# Fitting a minibinder to an acidic carrier domain

The site on this carrier domain-containing protein from Actinomycetes mixes exposed leucines with acidic side chains and a polar loop. A binder has to cover the greasy surface without stranding the polar groups around it. All structures and binding effects described here were computed, not measured.

Target sequence: MYEVLKDILVSELQVREEDVLPTATREEVGLDSLAVLELATALHERLGIEVQDYELLDAGTLADVARLIAERQPGG

Starting minibinder, 92 residues: SEAELESRLSGADKRAIMNYIQSLIEENYDGLRERARRLLENQGVSDPSDAQIEATAQRMKAYAIRRNRRILMRRLVMEKRRAAGGGAAANQ

Backbone model:
Amino acid sequence: MYEVLKDILVSELQVREEDVLPTATREEVGLDSLAVLELATALHERLGIEVQDYELLDAGTLADVARLIAERQPGG
Amino acid sequence: SEAELESRLSGADKRAIMNYIQSLIEENYDGLRERARRLLENQGVSDPSDAQIEATAQRMKAYAIRRNRRILMRRLVMEKRRAAGGGAAANQ
Repeated sequence: MYEVLKDILVSELQVREEDVLPTATREEVGLDSLAVLELATALHERLGIEVQDYELLDAGTLADVARLIAERQPGG
Repeated sequence: SEAELESRLSGADKRAIMNYIQSLIEENYDGLRERARRLLENQGVSDPSDAQIEATAQRMKAYAIRRNRRILMRRLVMEKRRAAGGGAAANQ
């Protein structure tokens, strides 16, 4: 899940690849509340995942976001 | 279908979704312009002008409105179906 998350952040949200680290927070990668909504939408469109933007805002690190994604992915 | 699910929303529901998206864009417009600058640079535009950045940000805004509106409408329809006590047979 982390590699899919990284691809969305870099290619769809224009986050610099060097800033995408498992230990980084959304603030450290520069994701504002609009970008977080767009992330939730991209996750739904690409993976079929139902996640609210507030859940992404409340996640600590990108590793935590990837864990949330894995828990919500259909089939496992 | 998505169109059928979307027809189940009131005008008030649709306006609330649009207002939410518009508010997020307004509150974060500087960030959207920075993302527009990065997009232009990724496409090979060195040192994009302010006019190029603004035009790109406006296109990104229009796309974000359409894309996020569709998904938020779908989520609201699904929430309303759960709240109405939709049985498993009704979901087939």

The binder began with helices 2 and 3 against the target. Each candidate carried binder mutations made on the incumbent, the best design up to that point, and was compared with it.

## 1. N68A

N68A raised predicted affinity and became the incumbent. The helix 3 asparagine had touched target L37 and hydrogen-bonded to T41; alanine kept only the leucine contact. Binder Y20 lost its hydrogen bond to target D53, but binder R75 paired with that aspartate and binder A64 reached target E38. The smaller side chain may have let the helix settle more comfortably.

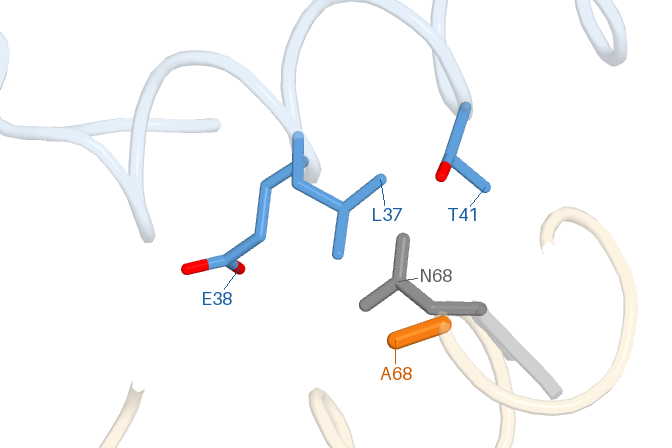
N68A beside target L37, E38 and T41, with the old side chain gray, the new one orange and target residues blue. Only one of the repeated predictions is pictured each time, with dashes for its possible hydrogen bonds; the description keeps to bonds found in a majority of the models.

## 2. R38N, N42R, I71F

Together, R38N, N42R and I71F gave a predicted gain and were carried forward. In helix 2, N38 kept the hydrogen bond to the backbone of target Q14 while removing a positive charge from beside target R16. R42 hydrogen-bonded to target Q14 and the V10 backbone, where asparagine had made no lasting contact. In helix 3, isoleucine had touched only target H44, whereas phenylalanine also covered L37, A40 and T41. Each change made chemical sense, but their shares could not be separated.

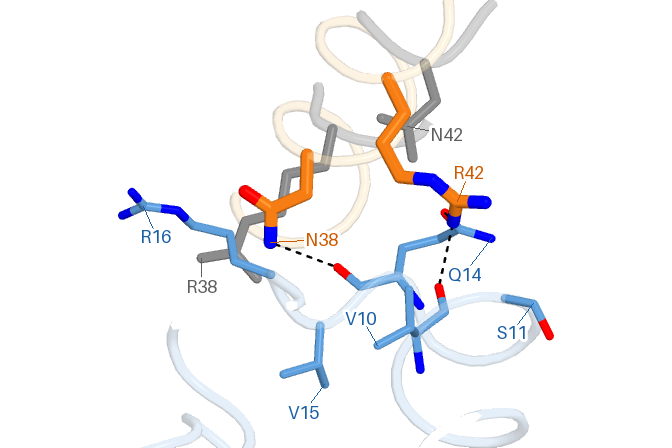
R38N and N42R near target V10, Q14 and R16.

## 3. I25V, L39K, R59E

Predicted affinity held level with I25V, L39K and R59E, so the incumbent stayed. V25 still touched target L34, K39 took over leucine's contact with target Q14, and position 59 remained unengaged. A new salt bridge from binder R70 to target E45 brought no net benefit.

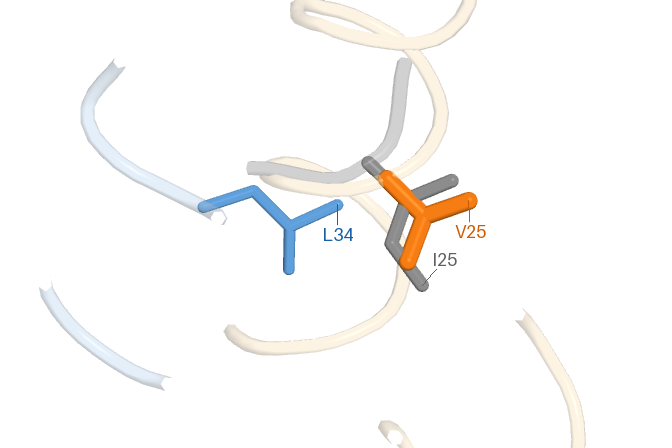
I25V beside target L34.

## 4. E4V, D13E, L39K

The combination E4V, D13E and L39K was predicted to be helpful and became the incumbent. Positions 4 and 13 made no steady contact before or after, and K39 lay against target Q14 as leucine had. The contacts did not explain the gain, and L39K had also appeared in the neutral candidate 3.

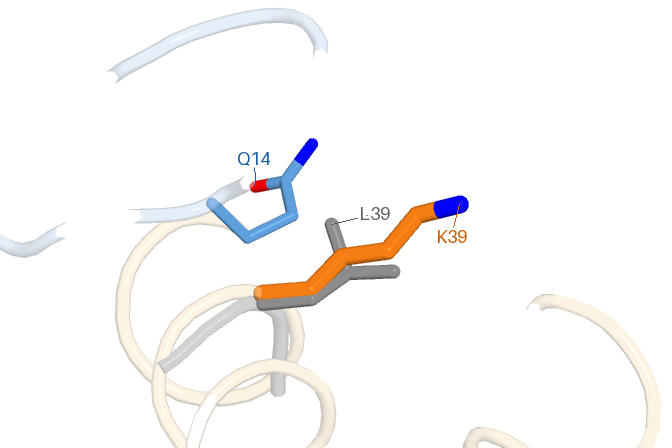
L39K beside target Q14.

## 5. G31A, R35P, R75P

G31A, R35P and R75P brought a large predicted loss, with no reliable bound arrangement. G31 had only grazed target D32, but R35 had hydrogen-bonded to the target's L13 backbone, touched Q14 and A35, and paired with E38. R75 had paired with target D53. The prolines removed both charges and probably disturbed both helices.

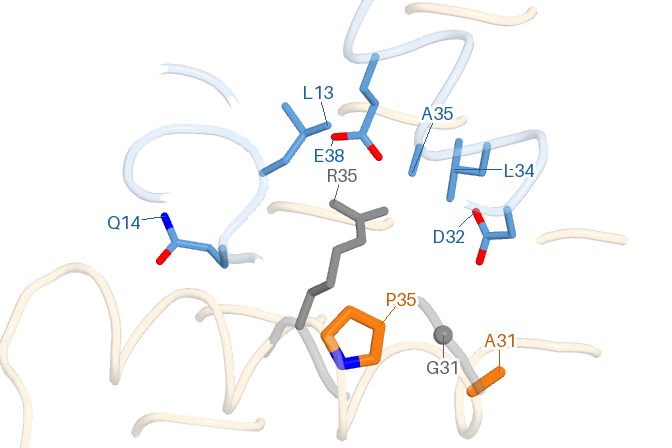
R35P and G31A laid onto the earlier pose, near target L13, Q14, D32 and E38.

## 6. R35I, F71Y, R75Q

With R35I, F71Y and R75Q, predicted affinity fell sharply, and the binder could not be placed with confidence. Isoleucine and glutamine could not reproduce the salt bridges to target E38 and D53, while tyrosine added a hydroxyl to the ring that had covered target L37 and A40. Any of these could have contributed.

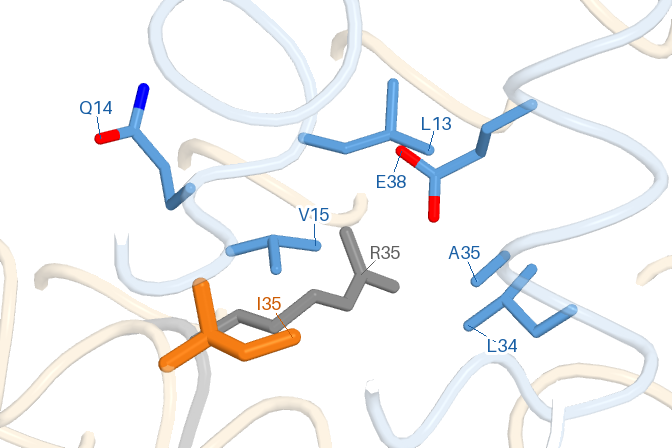
R35I laid onto the earlier pose, near target L13, Q14 and E38.

## 7. R35E, R67Y, F71L

R35E, R67Y and F71L were predicted to be very harmful, and the complex was left uncertain. Glutamate put a negative charge where arginine had met target E38, tyrosine lacked the charge that had bridged target E12 and E45, and leucine offered less surface than phenylalanine. An acidic site would be expected to suit this combination poorly.

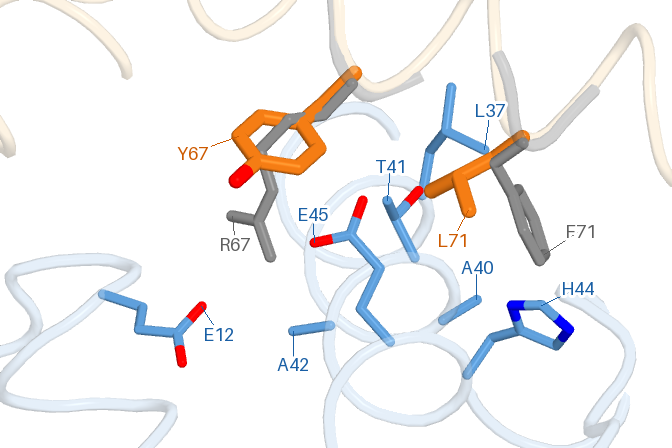
F71L and R67Y laid onto the earlier pose, near target E12, L37, H44 and E45.

## 8. I25R, R35K, E41G

A large predicted loss followed I25R, R35K and E41G. R25 gave up isoleucine's contact with target L34, and G41 lost glutamate's salt bridge to target R16. K35 stayed positive but hydrogen-bonded to the target's G30 backbone, abandoning L13 and E38, which hinted that arginine's reach and shape mattered. Binder N28 also lost its contacts.

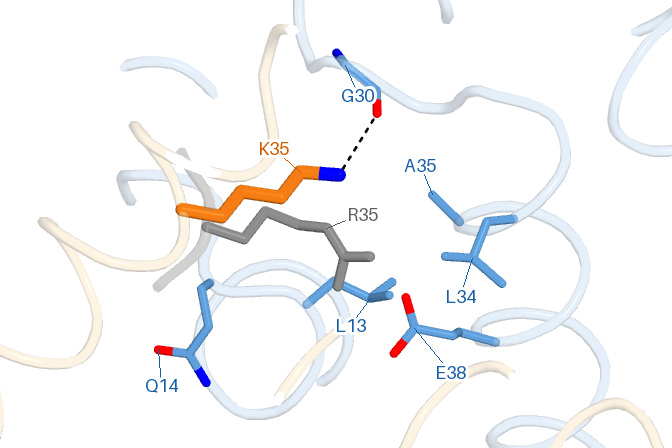
R35K near target L13, Q14, G30 and E38.

## 9. I25V

Alone, I25V was predicted to be harmless, though not enough to displace the incumbent. Valine touched target L34 as isoleucine had, so the extra carbon seemed dispensable.

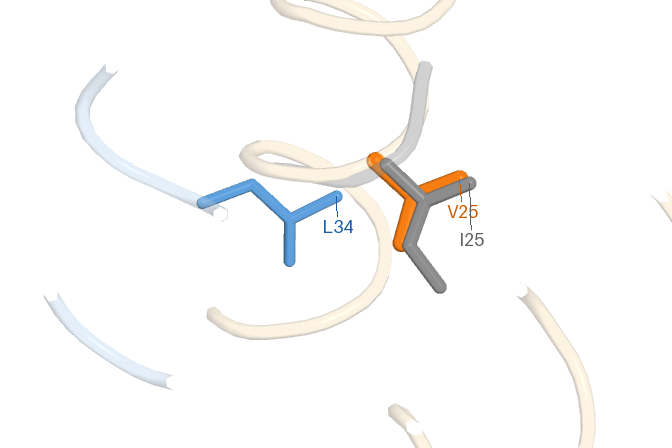
I25V next to target L34.

## 10. L24P, R67Q, F71K

Predicted affinity dropped steeply with L24P, R67Q and F71K. Leucine had rested against target L34 and L37; proline, a poor fit within a helix, merely brushed D32, S33 and L34. Q67 lost the salt bridges to target E12 and E45, and K71 retained only target L37. Hydrophobic cover and charge pairing thus weakened together.

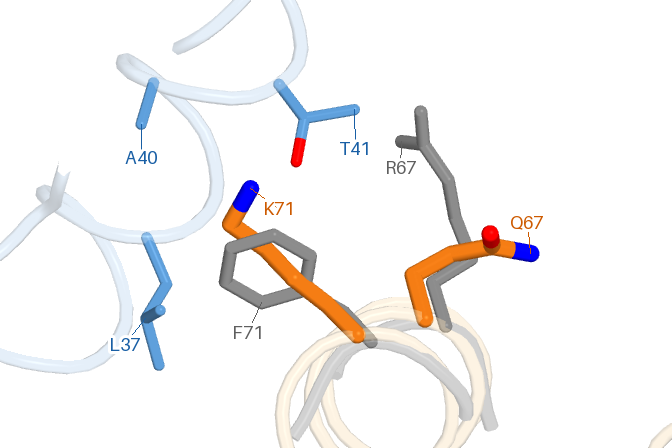
F71K and R67Q near target L37, A40 and T41, with the old binder laid onto the new pose.

## 11. A64V

A64V left predicted affinity essentially unchanged and was not kept. The larger helix 3 side chain still touched target E38. Binder N28 lost its hydrogen bond to target S33 without evident net cost.

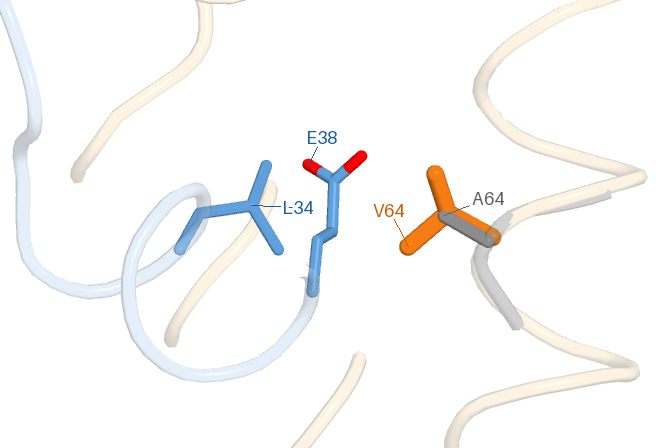
A64V near target L34 and E38.

## 12. N28H

N28H was predicted to be neutral, and the incumbent remained. Asparagine had touched target D32 and L34 and hydrogen-bonded to S33. Histidine lay against all of these without the hydrogen bond, again suggesting that this bond was not essential.

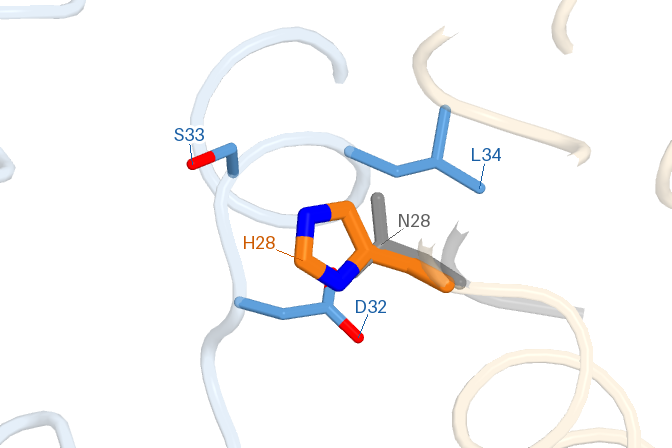
N28H beside target D32, S33 and L34.

## 13. G31N, R35M, E41I

G31N, R35M and E41I lowered predicted affinity greatly. N31 added hydrogen bonds to target D32 and the G30 backbone. Methionine lay along target L13 and Q14 but supplied neither arginine's backbone hydrogen bond nor its pairing with E38, and I41 lost the salt bridge to target R16. The new bonds apparently could not compensate.

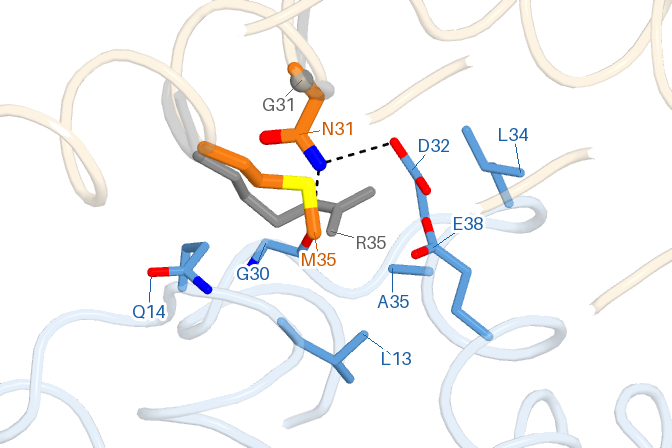
R35M and G31N near target L13, Q14, G30, D32 and E38.

## 14. L24F, L72A, R75E

For L24F, L72A and R75E, the predicted loss was large. F24 kept target L34 and L37 and added S33, but A72 no longer reached L37. E75 lost the salt bridge to target D53 and only skimmed Q52. Thinner leucine cover and the charge reversal were plausible causes, though phenylalanine could not be cleared.

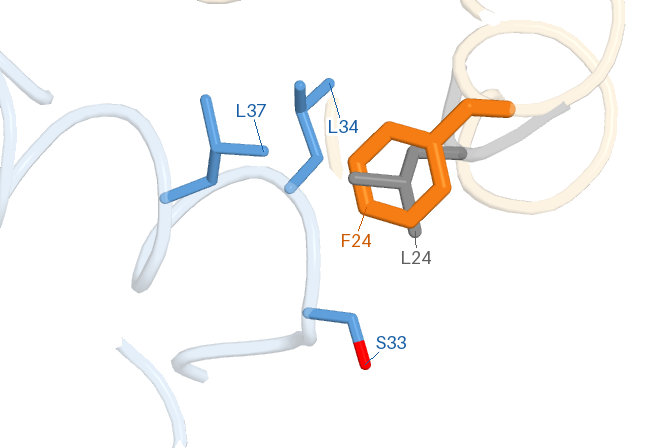
L24F against target S33, L34 and L37.

## 15. K39S, M60Q, R67K

Predicted affinity fell with K39S, M60Q and R67K, though less drastically. S39 still touched target Q14, while Q60 largely lost methionine's contact with it. K67 preserved the salt bridges to target E12 and E45 and also touched T41. Looser packing around Q14 may have been responsible, but no mutation was isolated.

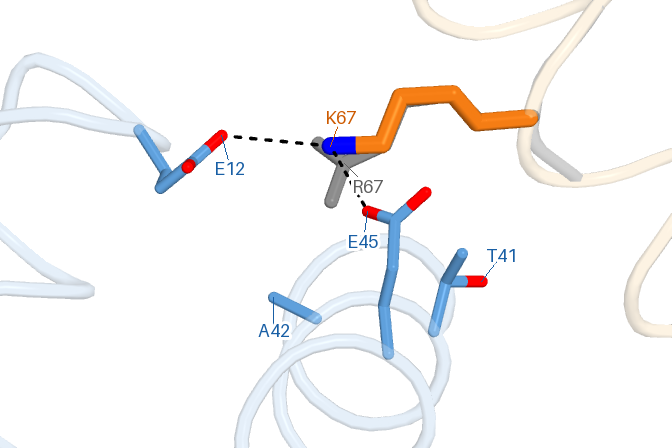
R67K near target E12, T41 and E45.

## 16. I25R, L32I, R35Q

I25R, L32I and R35Q were predicted to be severely harmful, leaving no dependable model of the complex. Arginine replaced a hydrophobic partner of target L34, which binder L32 had only grazed. Glutamine at 35 could still donate hydrogen bonds but had no charge to offer target E38.

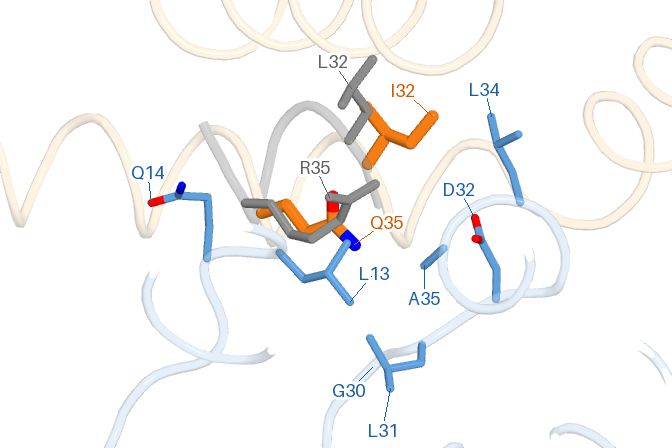
R35Q and L32I near target L13, Q14, D32 and L34.

## 17. N28A, L72W, R74E

N28A, L72W and R74E produced a large predicted loss. A28 kept target D32 and L34 but lost S33. W72 touched target L37 as leucine had, and E74 hydrogen-bonded to target H44, which arginine had rested against. These modest differences did not readily explain the drop; tryptophan's bulk or the added negative charge may have contributed.

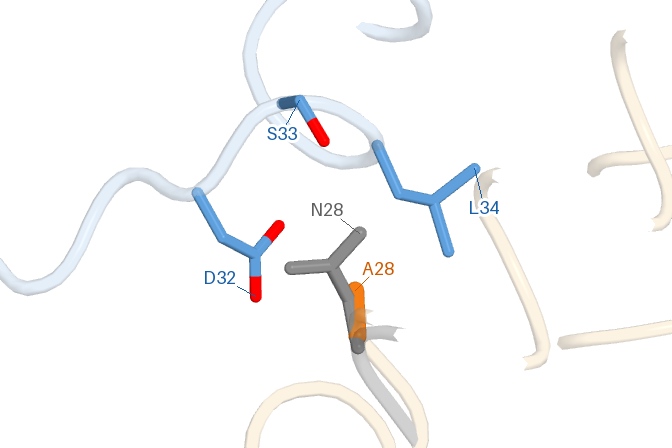
N28A beside target D32, S33 and L34.

## 18. N28I

N28I alone sent predicted affinity far down. Isoleucine kept target D32 and L34 but lost S33, while binder L24 left target L37 and binder R35 left target Q14. Since histidine had been tolerated without the hydrogen bond, the likelier problem was a branched, nonpolar side chain unsettling helix 2 at this polar edge.

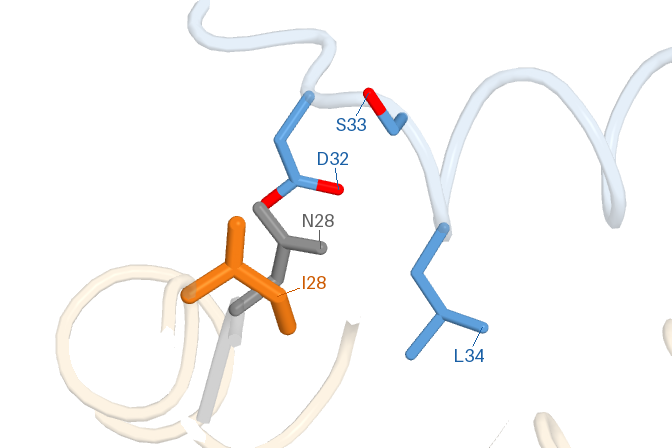
N28I beside target D32, S33 and L34.

## The final design

Candidate 4 was the best overall, with predicted affinity far above the start and a confidently modelled interface. It carried E4V, D13E, R38N, L39K, N42R, N68A and I71F.

Final sequence: SEAVLESRLSGAEKRAIMNYIQSLIEENYDGLRERARNKLERQGVSDPSDAQIEATAQRMKAYAIRRARRFLMRRLVMEKRRAAGGGAAANQ

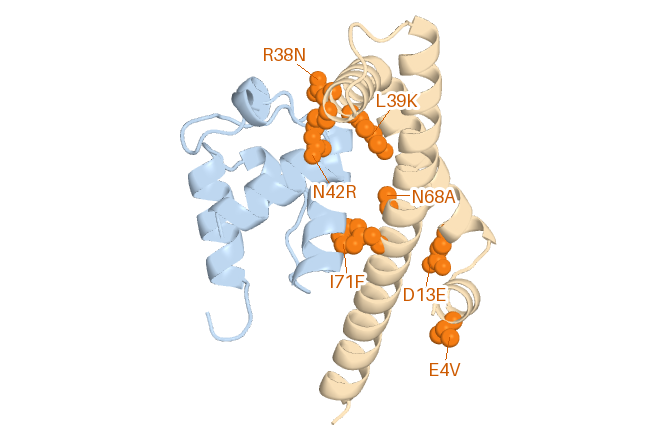
The final complex, with the target pale blue, the binder pale orange and side chains that differ from the start as orange spheres.

## What this target wants

The predictions favored hydrophobic cover over target L34 and L37, from binder L24, isoleucine or valine at 25, a small A68, F71 and L72. Around it they favored positive charges: binder R35 against target E38 and the L13 backbone, R67 against E12 and E45, and R75 against D53. Every replacement of R35 accompanied a large predicted loss, although always alongside other mutations.

At the target's Q14 loop, the favored arrangement had binder N38 and R42 hydrogen-bonding to the backbone, K39 and M60 against Q14, and E41 paired with target R16. Position 28 accepted polar asparagine or histidine.

The predictions argued most directly against isoleucine at 28. Combined mutations also warned against prolines in the interface helices, acids at 35, 74 or 75, charged replacements at 25 or 71, and arginine at 38 beside target R16.